# Substitutions in a minibinder against a gamma carbonic anhydrase family protein

The target is a gamma carbonic anhydrase family protein.

Target sequence: MIRSYQGKTPKIHPTAWGSEAAYVVGDVEIGEYSSVWPGTVIRGDTIKITLGNYVDIQDNCVLHADSDALYEDYVSLGHGVTSHAKHIKTNCLIGNGATLNDGVILGELSIVASGAVVLEK

Starting binder sequence: GVRRFEADIDADGDRMHIAFEVDADASLEDQARVVAKAMQRFLRQAVEQGKPSPEFRRAINDFFADVAEEILQ

Here is the predicted structure of the unmutated complex.
């Protein structure tokens, strides 16, 4: 489900896929061949959230942030990830149920263990 | 030593064989790098071979999530 917020409508590349049961709101961009799975909420209501290409946001994730956020190409979030990250660099793999606190920046090719809580650096 | 990871990805009427090796004696960071680069390669290959369905790409991502968890153990 795609919703506008305050005149901003998500911009989703035609090759990307979003489940009918996902909720994508406001100032959100989603690049080529990215996927958003059921139960996920991506909310760019006062800030912009950008997903690059080949990004995989699995089931029941929550993406929000206090400032503009960027998820680079090939980032994968497992089921039930709660992310307020500012910048997840390319090819990061975030395990199921992880929590990324506000302001988190992950260096490229990072693996976050399932259930981990990552604090701002 | 060498650790081999291998799977047949079969989803949404499409299939692909994935195989790659990791140097088990390398640092955890270097092993993770090899895994992440392999994932990127096979995701691109799926699209290049006309298998762009989200279900097929999800199956690739799921396989690599399992590999990543195994590397961390």
């Amino acid at each position: 489900m795609i919703r506008s917020y305050q005149g901003k409508t998500p911009k989703i590349h035609p090759t990307a896929w979003g489940s009918e049961a996902a909720y994508v709101v406001g100032d959100v961009e989603i690049g080529e061949y990215s996927s958003v799975w059921p139960g996920t909420v991506i909310r760019g209501d006062t800030i912009k959230i950008t997903l690059g290409n080949y990004v995989d946001i699995q089931d029941n994730c929550v993406l929000h942030a206090d400032s503009d956020a960027l998820y680079e190409d090939y980032v994968s979030l497992g089921h039930g990830v709660t992310s307020h990250a500012k910048h997840i660099k390319t090819n990061c793999l975030i395990g199921n149920g992880a929590t990324l606190n506000d302001g988190v920046i992950l260096g490229e090719l990072s693996i976050v263990a399932s259930g981990a809580v990552v604090l701002e650096k | 030593g060498v650790r081999r990871f291998e799977a047949d990805i079969d989803a949404d009427g499409d299939r692909m064989h994935i195989a790659f090796e990791v140097d088990a004696d390398a640092s955890l960071e270097d092993q993770a790098r090899v895994v992440a680069k392999a994932m990127q390669r096979f995701l691109r290959q799926a699209v290049e071979q006309g298998k762009p369905s989200p279900e097929f790409r999800r199956a690739i991502n799921d396989f690599f999530a399992d590999v990543a968890e195994e590397i961390l153990q």

All structures and binding outcomes described here come from computational prediction, not from measurement.

1. Q: How does L43I, in the binder's first helix, compare with the starting design?

A: It is predicted to bind far worse, and the starting design remains the current lead. Isoleucine touches target Y74 just as leucine does. Elsewhere, binder P54 gains contact with target W37 and binder R58 loses contact with target Q58. These shifts do not readily explain so large a drop, though isoleucine's branching near the backbone may fit this helical site poorly.

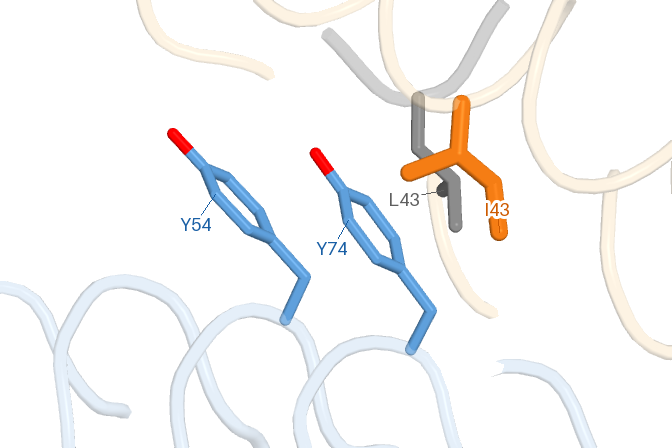
L43I near target Y54 and Y74, with the old side chain in gray, the new one in orange and target residues in blue. Each close-up shows one of several predicted models, with close polar atoms joined by dashes; the text counts only contacts that most of the models share.

2. Q: What happens when R44E reverses a charge in the first helix?

A: The substitution is computed to be favorable, making this mutant the current lead. Arginine only rests against target Y74, whereas glutamate also forms a hydrogen bond with it. A carboxylate is a good acceptor for a tyrosine hydroxyl, which may explain the gain. Meanwhile, binder L43 shifts from target Y74 to Y54, and binder A36 and K37 lose touch with target L109.

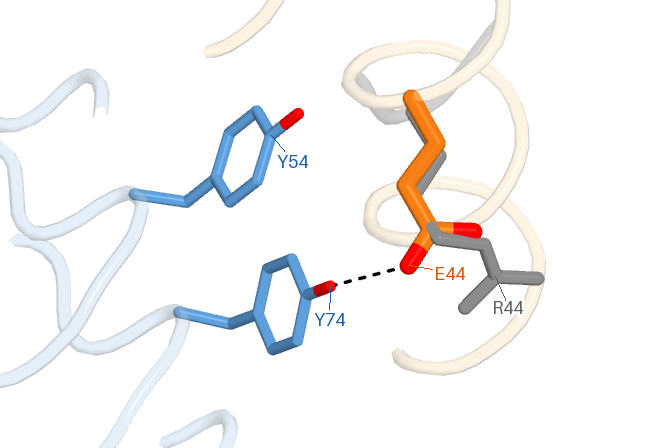
R44E beside target Y54 and Y74.

3. Q: How does the current lead respond to R33W, in the first helix?

A: This mutant is predicted to bind much worse, so R33 stays. Both side chains lie against target L109, and binder L43 regains target Y74, leaving the loss unexplained by the contacts. A rigid indole may be harder to accommodate here than a flexible, charged chain.

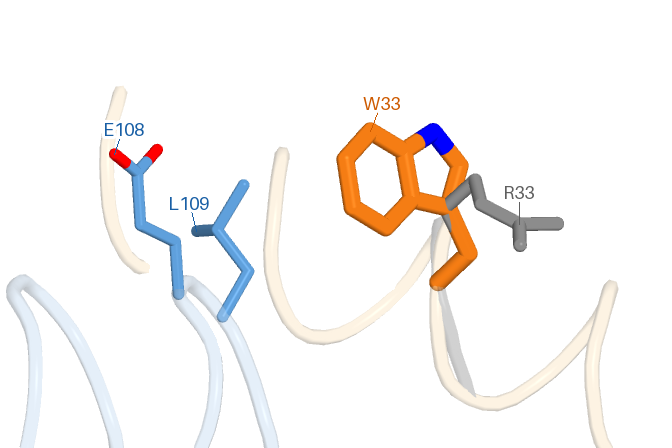
R33W near target E108 and L109, with the old binder laid onto the new pose.

4. Q: What is the effect of R58L, in the second helix?

A: It is computed to be strongly unfavorable and is not kept. Leucine preserves arginine's contacts with target W37 and Q58 but cannot form its salt bridge to target D59. Neighboring binder R57 also loses its hydrogen bond to target S35 and its contact with target Y54. This patch seems to need charge pairing as well as nonpolar contact.

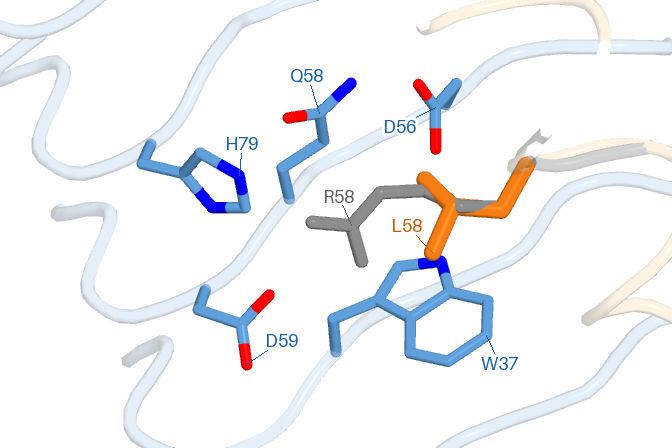
R58L among target W37, D56, Q58, D59 and H79.

5. Q: A36L enlarges a side chain in the first helix. How does the mutant fare?

A: It is predicted to bind better, and A36L joins R44E in the current lead. Alanine reaches only target N91. Leucine keeps the backbone hydrogen bond to that residue and extends across target L93, L109, S110 and I111, probably burying a largely hydrophobic patch. Binder K37 and A68 also pick up target L109 and L93, respectively, and binder Q40 gains a hydrogen bond to target N91.

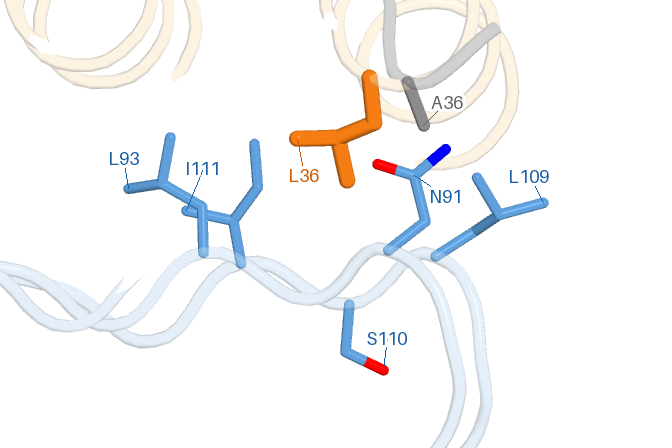
A36L with target N91, L93, L109, S110 and I111.

6. Q: What follows from E44W, in the first helix?

A: Predicted binding is far worse, and the current lead keeps E44. Glutamate lies against target Y74 and hydrogen-bonds to it, but the tryptophan mutant cannot be placed reliably on the target, so its contacts are unknown. Loss of the acceptor and the added bulk are both plausible causes.

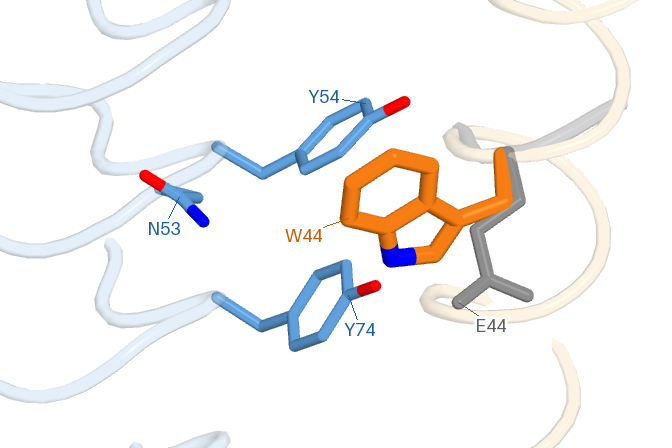
E44W near target N53, Y54 and Y74, with the mutant laid onto the earlier design's pose.

7. Q: What do A32L in the first helix and L72D in the second do together?

A: The pair is computed to be unfavorable, and neither is carried forward. Binder position 32 still meets target I111, but aspartate at 72 gives up leucine's contacts with target I111 and A113 and finds no lasting partner. Binder M39 and A68 lose target L93, and binder L36 loses target S110. A charge beside a nonpolar surface is a likely cause, although neither substitution is tested alone.

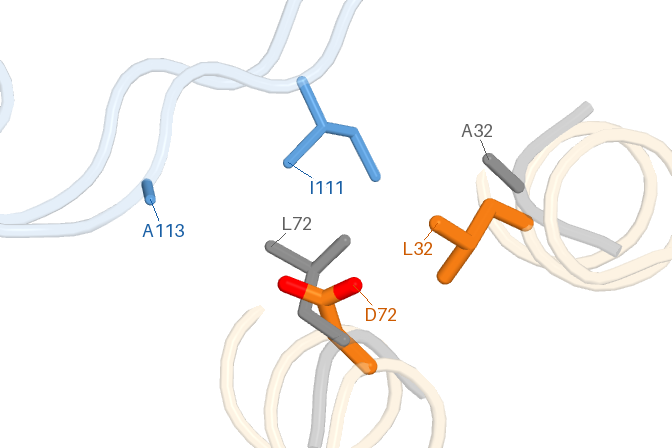
L72D and A32L beside target I111 and A113.

8. Q: How does Q40I, in the first helix, affect the design?

A: The mutant is predicted to bind worse, so Q40 is retained. Isoleucine touches target Y74 and N91 but lacks the amide with which glutamine hydrogen-bonds to N91. Binder A65 gains target L93, while binder M39 loses it and binder L36 loses target S110. Nonpolar contact appears not to make up for the polar link.

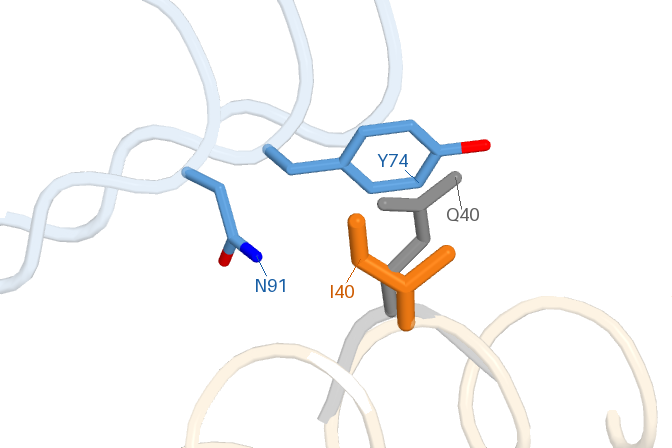
Q40I with target Y74 and N91.

9. Q: Where does L36E, in the first helix, leave the design?

A: It is predicted to bind far worse than the current lead, which keeps L36. Glutamate retains the backbone hydrogen bond to target N91, still touches target L93 and L109, and even adds a hydrogen bond to the L93 backbone. However, it misses target S110 and I111, and binder A68 loses target L93. The new bond probably cannot repay the cost of stripping water from a carboxylate among hydrophobic residues.

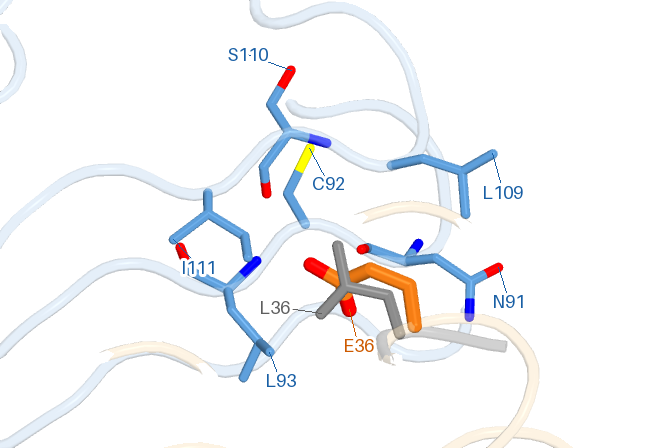
L36E among target N91, C92, L93, L109, S110 and I111.

10. Q: What does the charge reversal E55R do in the second helix?

A: It is computed to be about neutral, and the current lead is unchanged. Glutamate and arginine each only graze target W37, although binder P54 gains contact with that ring. Position 55 seems too peripheral for its charge to matter much.

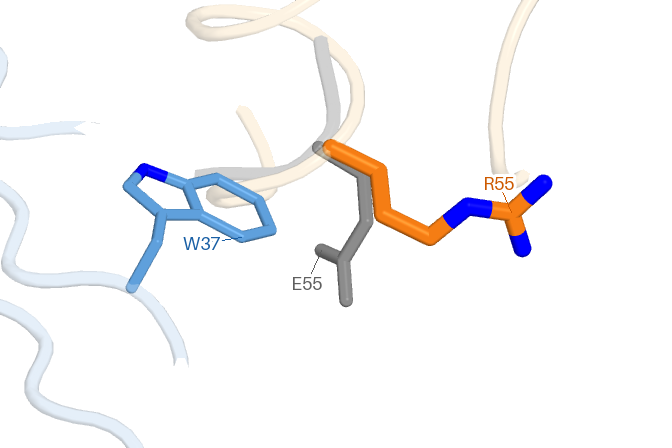
E55R near target W37.

11. Q: How does a mutant combining L36A in the first helix with L72F in the second compare?

A: The combination is computed to be strongly unfavorable and is dropped. Alanine touches only target N91, without leucine's hydrophobic reach or the backbone hydrogen bond. Phenylalanine keeps target I111 but loses A113. Binder A32 and A68 also part from target I111 and L93, respectively. Mutant 5 suggests that removing L36 contributes, while the share due to L72F is uncertain.

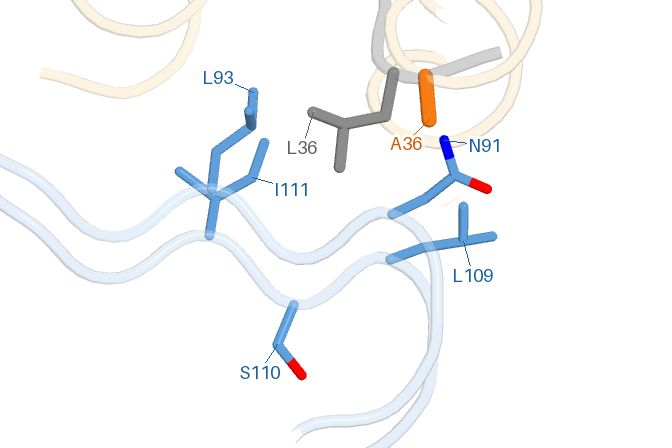
L36A with target N91, L93, L109, S110 and I111.

12. Q: What results from Q40L in the first helix together with R58H in the second?

A: This mutant is predicted to bind much worse, and neither substitution is kept. Leucine stays against target Y74 but loses the hydrogen bond to target N91. Histidine hydrogen-bonds to target W37 and D56, replacing arginine's hydrogen bond to target Q58 and salt bridge to D59. Among other shifts, binder E44 loses its hydrogen bond to target Y74, while binder K51 gains one to target Y33. Mutants 4 and 8 suggest that both substitutions could contribute.

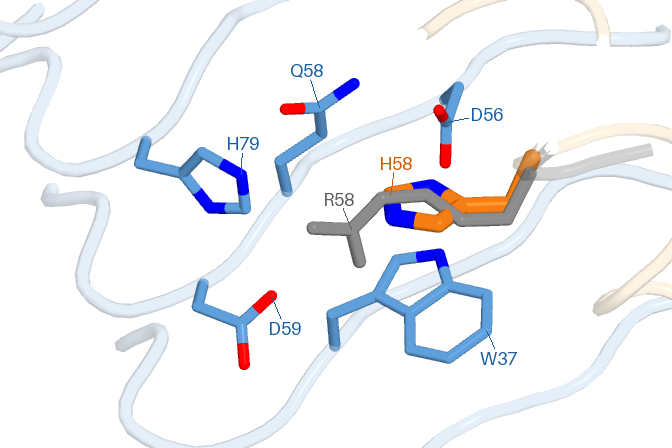
R58H among target W37, D56, Q58, D59 and H79.

13. Q: What is the outcome of L72I, near the end of the second helix?

A: Predicted binding is about the same, so L72 stays. Isoleucine sits against target I111 and A113 as leucine does, which suggests that this site accepts either aliphatic shape, unlike binder position 43.

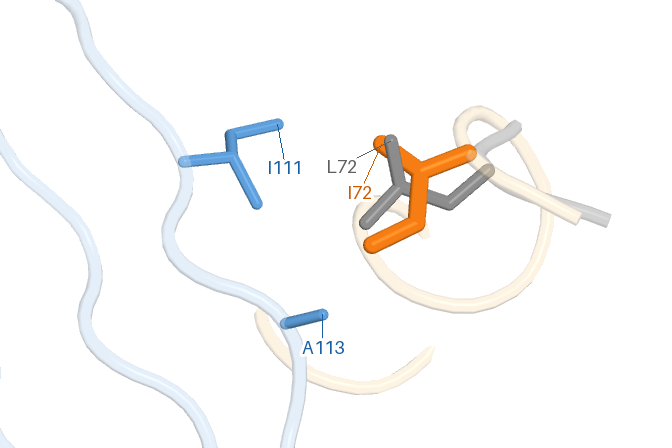
L72I beside target I111 and A113.

14. Q: How does the design fare with R33K, in the first helix?

A: The substitution is computed to make little difference and is not adopted. Lysine preserves arginine's contact with target L109. Both offer a flexible hydrocarbon stretch ending in a positive charge, which may be why lysine is tolerated where tryptophan is not.

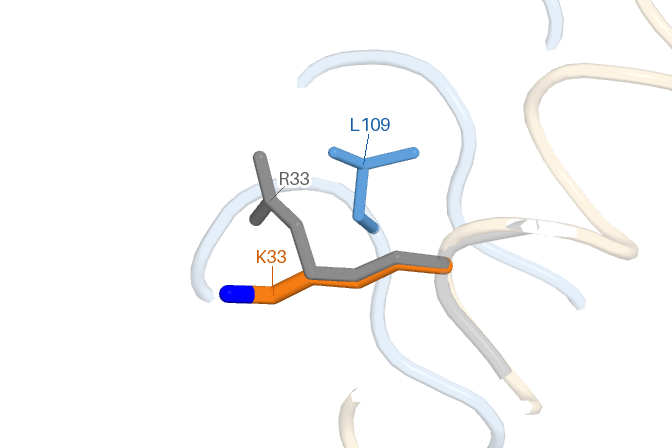
R33K next to target L109.

15. Q: What happens when E55F and D62S are both made in the second helix?

A: The mutant is predicted to bind about as well as the current lead, which stands. Phenylalanine settles against target W17 and W37, where glutamate hardly reaches W37. Serine loses aspartate's hydrogen bond to target Q58, and binder R57 loses its bond to target S35. An aromatic gain may offset the polar losses, or neither substitution may matter much.

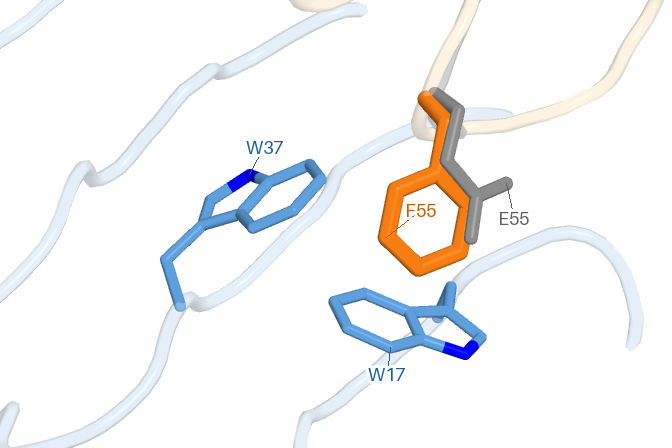
E55F with target W17 and W37.

16. Q: What is the combined effect of A32T in the first helix and A65H in the second?

A: Together they are computed to be favorable, and both enter the current lead. Threonine keeps alanine's contact with target I111. At binder position 65, alanine only brushes target L93, whereas histidine lies against it and hydrogen-bonds to target S76. Binder I71 also reaches target I111. A ring with polar nitrogens plausibly suits this boundary between nonpolar and polar surfaces, but the gain cannot be assigned to either substitution alone.

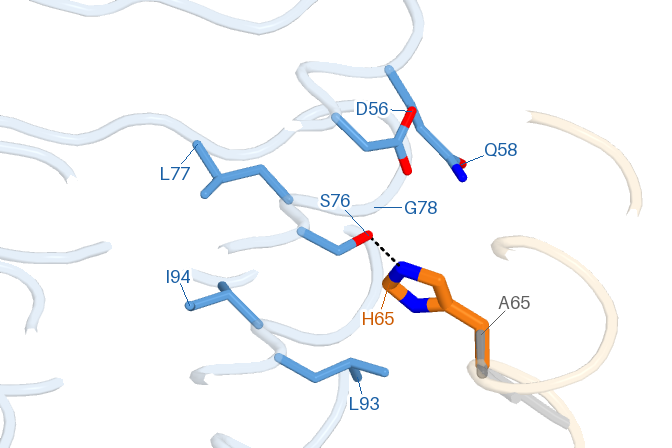
A65H with nearby target residues, including D56, Q58, S76 and L93.

17. Q: How does shortening a second-helix side chain with E55D change things?

A: Computed binding is essentially unchanged, and E55 is retained. Aspartate, like glutamate, only skims target W37, while binder P54 gains contact with it. As in mutant 10, a charged residue here appears to contribute little.

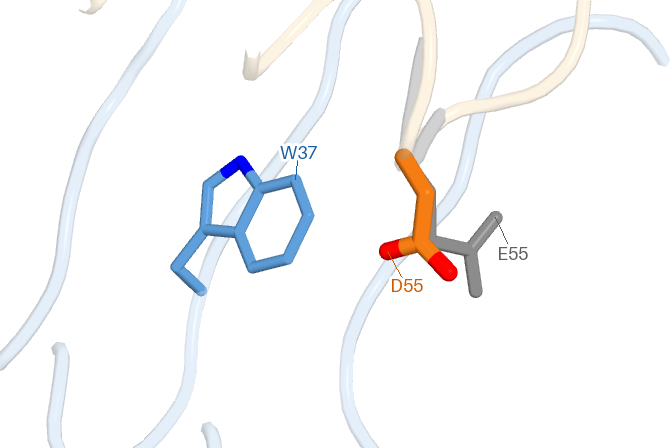
E55D near target W37.

The best design overall is mutant 16, which carries A32T, A36L, R44E and A65H. It is predicted to bind far better than the starting design, and its interface is modelled with confidence.

Final binder sequence: GVRRFEADIDADGDRMHIAFEVDADASLEDQTRVVLKAMQRFLEQAVEQGKPSPEFRRAINDFFHDVAEEILQ

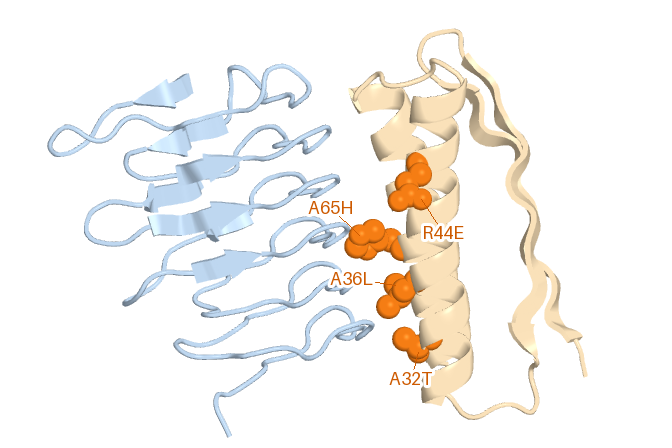
The final complex, with the target in pale blue, the binder in pale orange and the side chains that differ from the start as orange spheres.

The predictions favor a binder that covers target L93, L109, I111 and A113 with aliphatic side chains: leucine at binder position 36 and leucine or isoleucine at 72, supported by binder M39, A68 and I71. Around that patch, they favor arginine or lysine at binder position 33, and binder T32 and H65 as a pair.

Elsewhere, the modelled preference is for matched polar partners: binder Q40 for target N91, binder E44 for target Y74, and binder R58 for target Q58 and D59. Binder L43, V47, P52 and R57 cover target Y33 and Y54 between them, while binder position 55 tolerates either charge.

The predictions argue against alanine or glutamate at binder position 36, tryptophan at 33 or 44, isoleucine at 40 or 43, and leucine at 58. Histidine at 58, leucine at 32 or 40, and aspartate or phenylalanine at 72 are also suspect, though each appears only alongside another substitution.